User: The target is a PqqD family protein from Lysinibacillus pakistanensis: MKYTINNSVKLTIIEGESVLLNVDDGKYYGVDEVGTEILNLLENNEHISNIVNKIARIYNVEETKVAIDVKKFITKLNQLKLVHVHE

The starting nanobody is: QVQLVESGGGLVRPGGSLRLSCAASGSFSIISSMGWYRQAPGKQRELVARITSSGSTDYADSVKGRFTISRDNAKNAVYLQMNSLKPEDTAVYYCNAIGDFLLPEEYWGQGTQVTVSS

The predicted pose of the binder on its target:
């Protein structure tokens, strides 16, 4: 399963952190360093399972725990209309 | 919601050492930034040391070379090794974390007392 950052959303990266601006409603969302790394992987069209693997390896955390974190994060992004799903 | 649990404070003589520990639980298994602040009576809270999940560190000038911050990402734990302690290091030390991936929030521990005295 893949998620794509919506065309209405501008991602700006600042010193390892980022801001998402939804130009449709003018809302801003701050993203910390780990969330920014996940967003970078989404920009690279990575599959969710591969994102989980890469994040777990980067930060030396179990994949099962990272999978929960990534799913929570993606769910929040989807609820805020910042990403959409591809099958 | 991140919860921070500190330990390791106490009374030590000048020149001595202490090691502070702080573990985070609750929100995400990976927290982007963790660190230590301190507040002496009548003073503003000040940064002591901070470390990111990628290992980048920042130290106050007054502790550089004497204190070492480290973290264990798997445990979401941060440690402060304090060597060559001086009376002016006496303060309440607070664990701090910044995380939550999206709309990150600042979280604080309850503090642990460090007293450097004869």
């Amino acid at each position: 399963m893949k998620y794509t950052i919506n065309n209405s959303v501008k991602l700006t990266i600042i010193e390892g952190e980022s801001v998402l601006l939804n130009v449709d409603d003018g809302k801003y969302y701050g993203v910390d360093e780990v969330g920014t790394e996940i967003l970078n992987l989404l920009e690279n069209n990575e599959h969710i399972s591969n994102i989980v693997n890469k994040i777990a390896r980067i930060y030396n955390v179990e994949e099962t725990k990272v999978a929960i974190d990534v799913k929570k994060f993606i769910t929040k992004l989807n609820q805020l209309k910042l990403v959409h799903v591809h099958e | 919601q991140v919860q921070l649990v500190e330990s390791g404070g106490g009374l030590v003589r000048p020149g001595g050492s202490l090691r502070l520990s702080c573990a985070a639980s609750g929100s995400f298994s990976i927290i982007s930034s963790m660190g230590w602040y301190r507040q002496a009576p009548g003073k503003q809270r000040e940064l002591v040391a901070r470390i990111t999940s990628s290992g980048s560190t920042d130290y106050a000038d007054s502790v550089k070379g004497r204190f070492t911050i480290s973290r264990d990402n798997a445990k979401n734990a941060v440690y402060l090794q304090m060597n060559s302690l001086k009376p002016e290091d006496t303060a309440v030390y607070y664990c701090n974390a910044i995380g939550d991936f999206l709309l990150p929030e600042e979280y604080w521990g309850q503090g642990t007392q460090v007293t450097v005295s004869s």

Reply: All structures and outcomes here are computed predictions about the interface, not measurements.

User: Numbering each chain sequentially, what do the binder mutations Ser29 to Arg and Gly99 to Lys do?

Reply: They are expected to hurt badly. In CDR1, Ser29 hydrogen-bonds to target Asp69, while CDR3's Gly99 grazes target Asp32. The variant has no reliable placement, perhaps because long side chains crowd these spots despite their complementary charge.

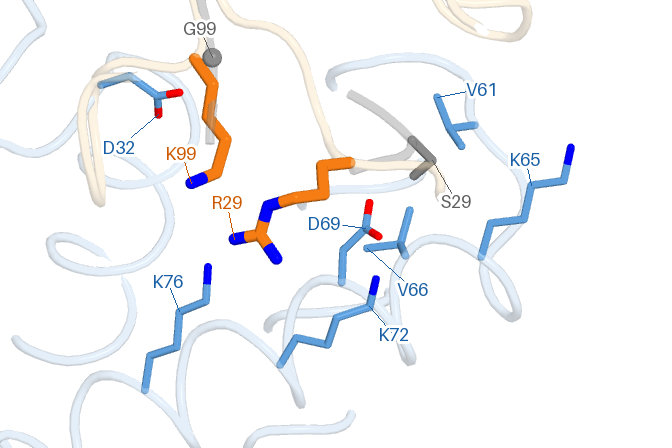
Ser29 to Arg and Gly99 to Lys overlaid on the baseline near target Asp69 and Asp32, with old side chains gray, new ones orange and target residues blue. These views use one predicted model apiece and draw its polar contacts as dashes; the text counts only contacts that most of the models share.

User: What about Phe28 to Arg, Phe101 to Leu and Pro104 to Ser?

Reply: A much weaker binder is expected, with no dependable pose. Originally, Phe28 meets target Asp69, Pro104 meets target Gly30 and Asp32, and CDR3's Phe101 nestles among target Val34, Gly35, Ile38, Asp69 and Phe73. Lost nonpolar packing may be responsible.

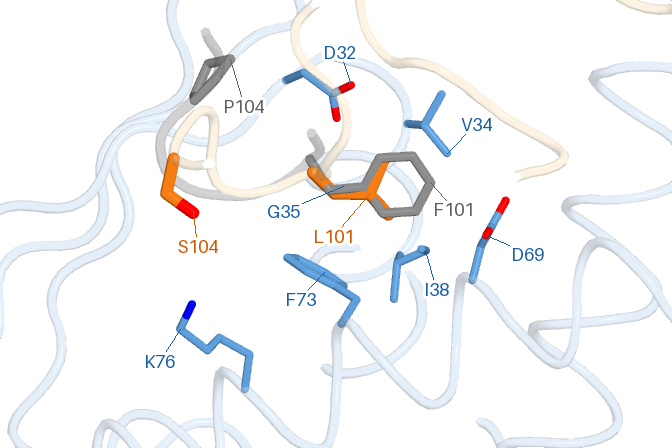
Phe101 to Leu and Pro104 to Ser near target Asp32 and Phe73.

User: And Phe101 to Ile with Leu103 to Ile?

Reply: This step is expected to hurt greatly. The original residues pair backbones with target Asp32 and Gly30, respectively. Isoleucine branches near the backbone and might disturb that pairing, though the variant's contacts are uncertain.

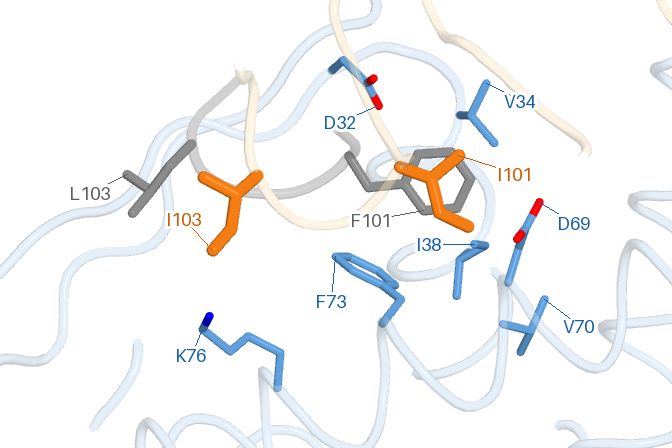
Phe101 to Ile and Leu103 to Ile near target Asp32 and Phe73.

User: Ser32 to Ile and Gly99 to Thr?

Reply: Expect a far weaker binder. Both original residues adjoin target Asp32, and Ser32 hydrogen-bonds to target Glu33's backbone. No clear pose emerges, suggesting little room for branched replacements.

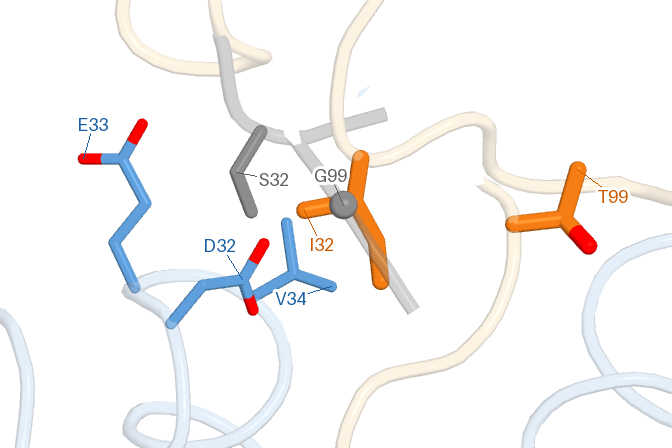
Ser32 to Ile and Gly99 to Thr beside target Asp32 and Glu33.

User: How about Phe28 to Leu, Gly99 to Leu and Leu103 to Phe?

Reply: Together they are expected to hurt severely. The baseline residues touch target Asp69, Asp32 and Tyr29, respectively, but the variant cannot be placed reliably. Bulk at binder position 99 is again one suspect.

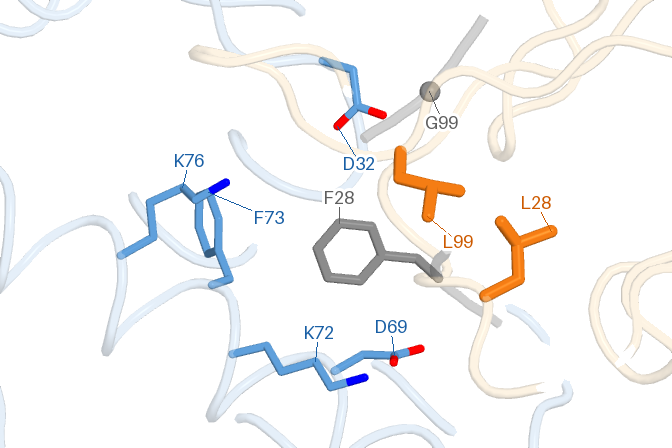
Phe28 to Leu and Gly99 to Leu near target Asp69 and Asp32.

User: Phe28 to Arg with Ile30 to Val?

Reply: This is expected to be a much weaker binder, and its placement is unclear. CDR1's Ile30 rests against target Val34, Tyr59 and Val61. Valine may underfill that hydrophobic patch, while arginine removes the ring beside target Asp69.

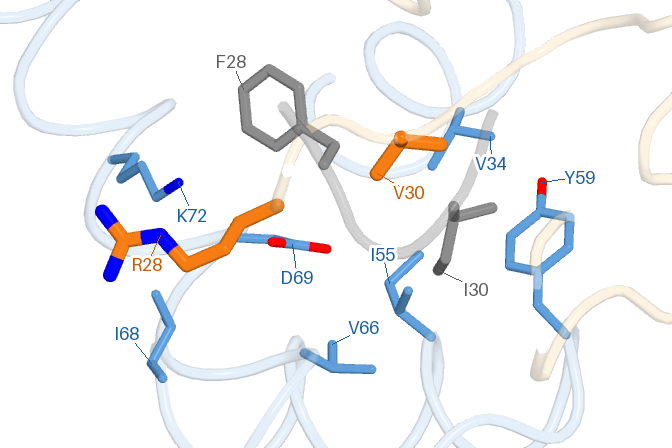
Ile30 to Val and Phe28 to Arg overlaid on the baseline near target Val34 and Asp69.

User: Phe28 to Tyr with Leu102 to Ile?

Reply: This is expected to be a much stronger binder, and it becomes the baseline. Tyr28 keeps target Asp69 and adds Lys72 and Phe73. In CDR3, Ile102 trades target Leu77 for Tyr29 and Val31, retaining Phe73 and Lys76. Broader packing seems to outweigh Ser32's lost hydrogen bond to target Glu33, though neither mutation can be credited alone.

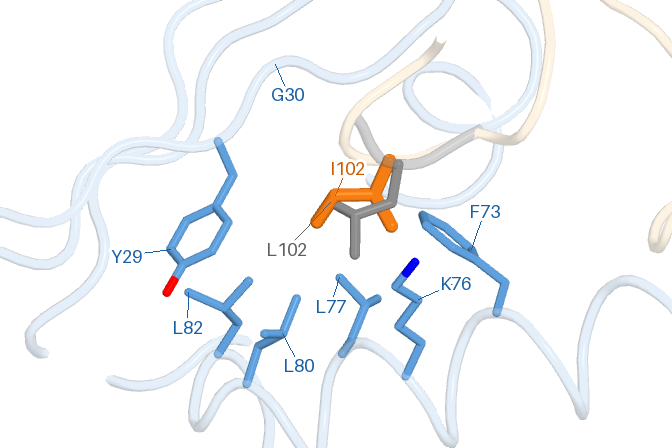
Leu102 to Ile among target Tyr29, Phe73 and Leu77.

User: What do Ser27 to Tyr, Ser29 to Leu and Phe101 to Tyr do?

Reply: They are expected to hurt sharply, leaving no trustworthy pose. Ser27's backbone normally bonds to target Lys72. Leucine cannot replace Ser29's side-chain hydrogen bond to target Asp69, and Tyr101 might bury a hydroxyl in a mostly nonpolar pocket.

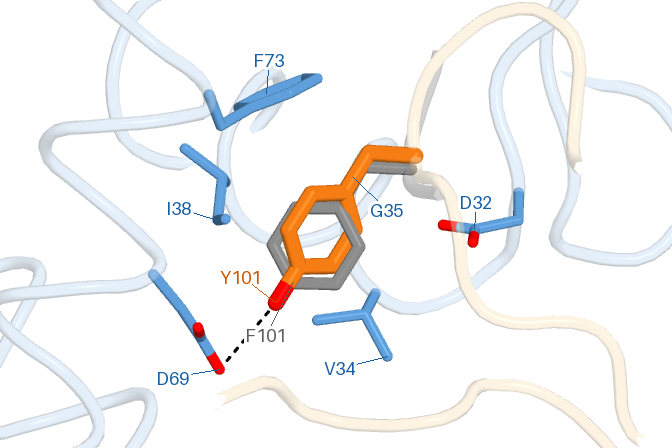
Phe101 to Tyr among target Val34, Ile38 and Phe73.

User: In CDR2, Ser53 to Arg and Ser54 to Val?

Reply: A far weaker binder is expected. Both serines' hydrogen bonds to target Glu33 vanish, plausibly driving the decline. Arg53 still meets target Tyr59, but Val54 finds no lasting partner, and the framework's Asn73 loses its bond to that tyrosine's backbone.

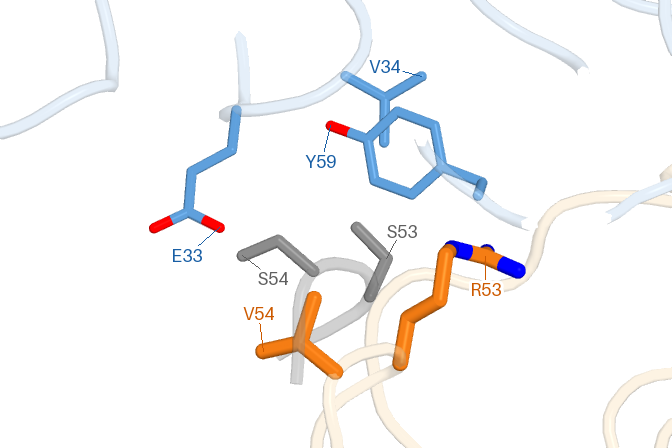
Ser53 to Arg and Ser54 to Val near target Glu33 and Tyr59.

User: Phe101 to Arg and Leu103 to His?

Reply: The pair is expected to hurt heavily. Polar groups replace hydrophobic ones facing target Phe73 and Tyr29. The new contacts are unresolved, but burying a charge in Phe101's place is probably costly.

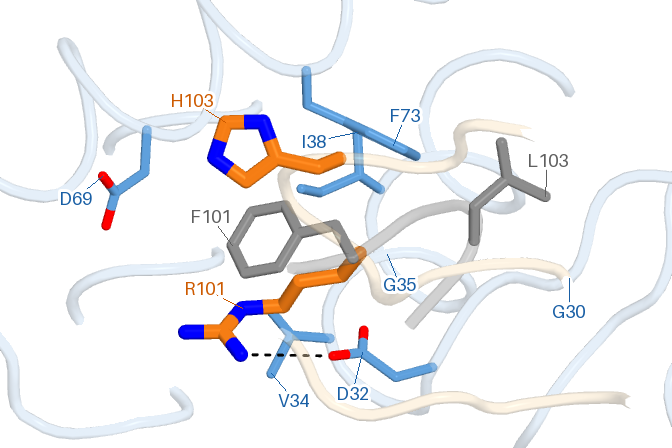
Phe101 to Arg and Leu103 to His near target Gly30 and Phe73.

User: Ser53 to Ile and Leu103 to Glu?

Reply: The pair is expected to help and joins the baseline. Ile53 gives up a hydrogen bond to target Glu33 but adds Val34 alongside Tyr59, which may suit a nonpolar side chain. Glu103 preserves the contacts with target Tyr29 and Gly30. CDR1 also adjusts: Ile30 trades target Tyr59 for Val66 and Asp69, while Ser29 gains target Lys65 and loses its side-chain bond to Asp69.

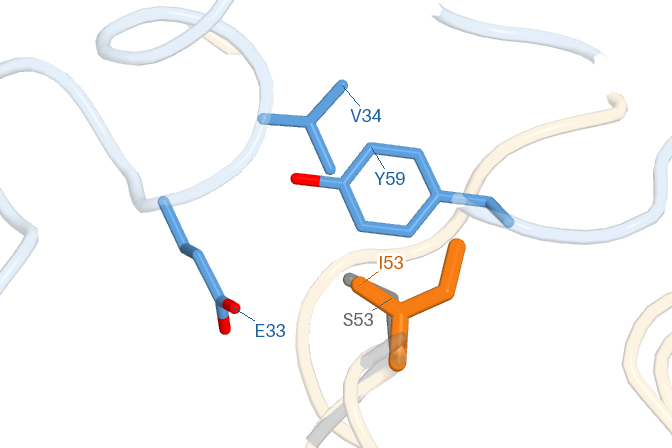
Ser53 to Ile beside target Glu33, Val34 and Tyr59.

User: What about Tyr28 to Lys with Phe101 to Leu?

Reply: Expect a weaker binder. Lys28 loses target Lys72 and only brushes Asp69. Leu101 keeps its backbone bonds to target Asp32 but no longer reaches Ile38 or Asp69, suggesting that rings fill these sites better.

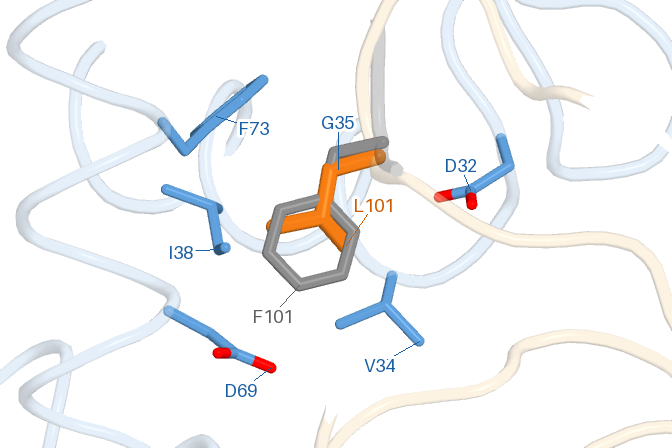
Phe101 to Leu among target Asp32, Ile38 and Phe73.

User: Phe101 to Thr and Ile102 to Leu?

Reply: This step is expected to hurt a great deal. Thr101 loses target Gly35, Ile38 and Asp69, probably leaving the pocket underfilled. Leu102 returns to target Leu77, abandoning Tyr29 and Val31.

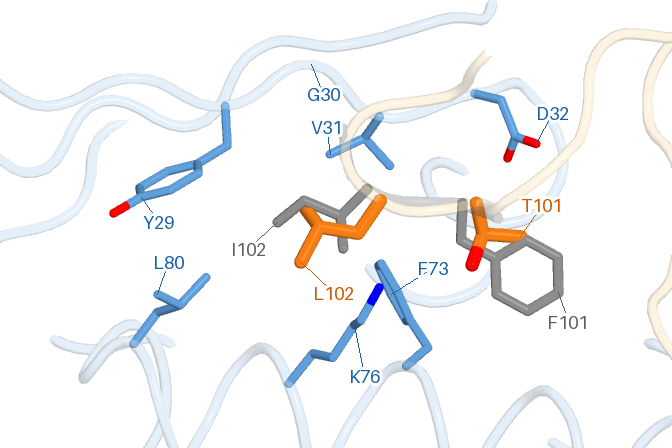
Phe101 to Thr and Ile102 to Leu near target Tyr29, Val31 and Phe73.

User: Ile53 to Leu, Ile102 to Ser and Glu103 to Ser?

Reply: The result is expected to be a much weaker binder, without a convincing pose. Serine probably cannot replace Ile102's packing against target Tyr29, Val31, Phe73 and Lys76, although the other mutations may contribute.

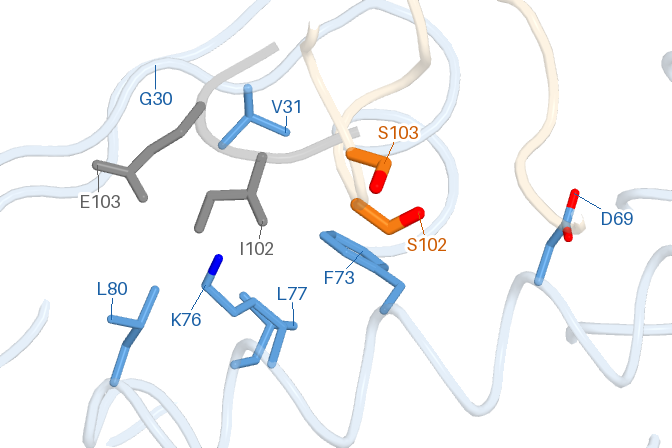
Ile102 to Ser and Glu103 to Ser overlaid on the baseline near target Gly30, Val31 and Phe73.

User: Ser29 to Gln, Ile30 to Met and Ile53 to Met?

Reply: These are expected to help, making a new baseline. Gln29 adds packing against target Asp69, and Met30 extends to target Ile55 and Val61. Met53 keeps target Val34 and Tyr59 while its backbone bonds to Glu33. Flexible methionines may follow this hydrophobic surface more closely.

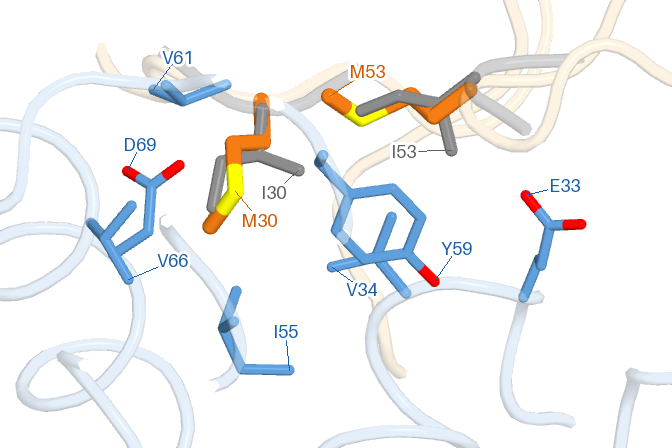
Ile30 to Met and Ile53 to Met near target Val34, Ile55 and Tyr59.

User: How do Gln29 to Glu and Ile102 to Leu fare?

Reply: They are expected to hurt badly, and the pose becomes uncertain. Glu29 may be repelled by target Asp69, which glutamine lies against. Leucine may again forfeit Ile102's contacts with target Tyr29 and Val31.

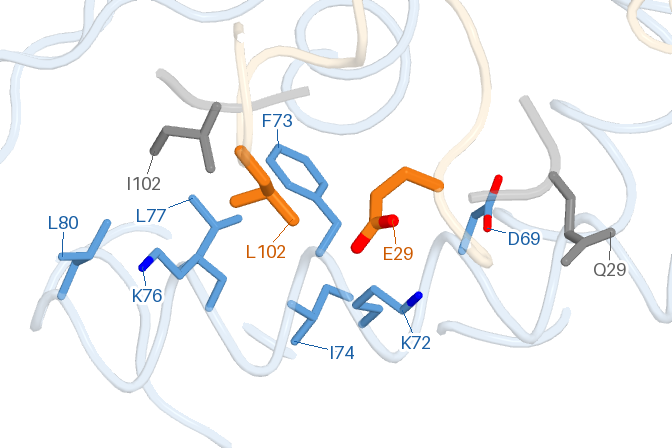
Gln29 to Glu and Ile102 to Leu overlaid on the baseline near target Asp69 and Phe73.

User: Ser27 to Asn, Ser32 to Ala and Gly99 to Thr?

Reply: Expect a much weaker binder. Asn27 loses the backbone bond to target Lys72, Ala32 loses serine's hydrogen bonds to target Asp32 and Val34, and Thr99 makes no stable contact. A new salt bridge from Glu103 to target Lys76 apparently cannot compensate.

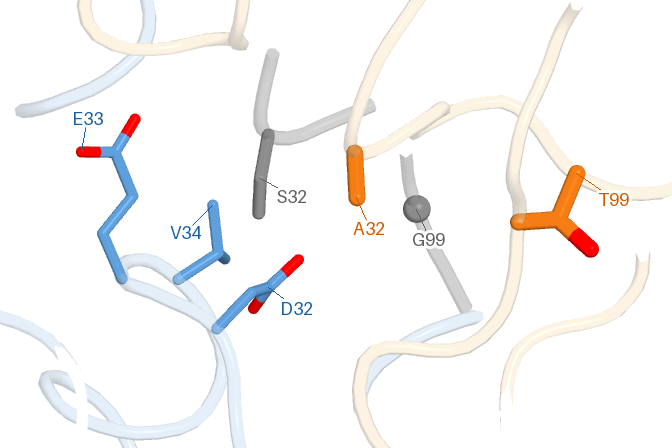
Ser32 to Ala and Gly99 to Thr beside target Asp32 and Val34.

User: Gln29 to Ser and Glu103 to Ser?

Reply: Little change is expected, so the baseline stays. The serines shed packing against target Asp69 and Tyr29 but keep the backbone bonds to target Asp69 and Gly30, which may matter more here.

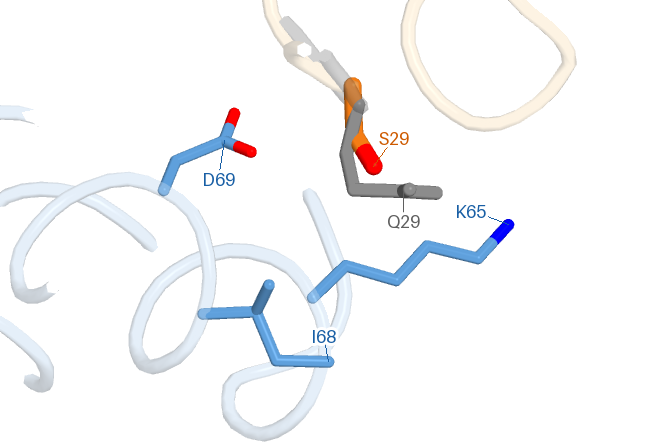
Gln29 to Ser near target Lys65 and Asp69.

User: Tyr28 to Arg and Phe101 to Val?

Reply: This step is expected to hurt greatly. Arg28 leaves target Asp69 and Lys72 for a salt bridge with Asp32, while Val101 loses target Val34, Gly35, Ile38 and Asp69. The charge pair seems a poor trade for aromatic packing.

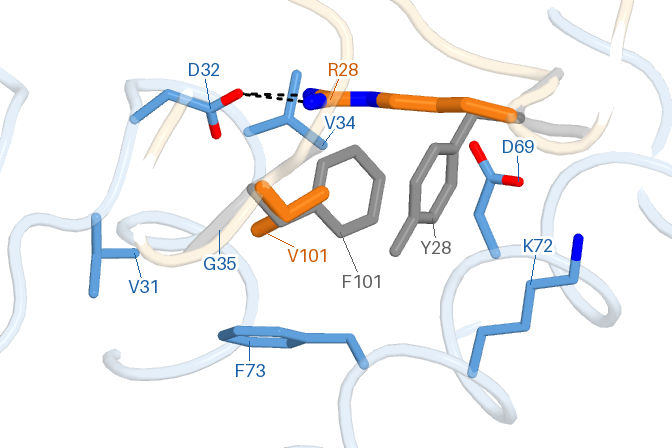
Tyr28 to Arg and Phe101 to Val near target Asp32, Asp69 and Phe73.

User: Which design is best overall, and what does this target want?

Reply: The best predicted design is: QVQLVESGGGLVRPGGSLRLSCAASGSYQMISSMGWYRQAPGKQRELVARITMSGSTDYADSVKGRFTISRDNAKNAVYLQMNSLKPEDTAVYYCNAIGDFIEPEEYWGQGTQVTVSS

It carries Tyr28, Gln29, Met30, Met53, Ile102 and Glu103, and is expected to be a much stronger binder than the starting nanobody.

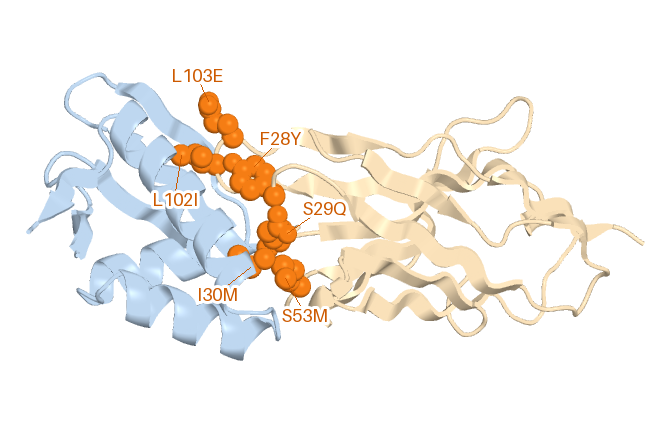
The final complex, with the target pale blue, the binder pale orange and mutated side chains as orange spheres.

Because mutations come in groups, individual preferences are inferences. In CDR3, the predictions favor Phe101 in the target's Val34, Ile38 and Phe73 pocket, Ile102 against target Tyr29 and Val31, and backbone pairing with target Gly30 and Asp32. Elsewhere on the binder, they favor tyrosine at 28, flexible hydrophobic side chains at 30 and 53, and hydrogen-bonding serines at 32 and 54. Binder positions 29 and 103 tolerate serine with their backbone bonds intact.

The predictions argue against replacing Phe101, enlarging Gly99, or giving the binder a positive charge at 28 or a negative one at 29.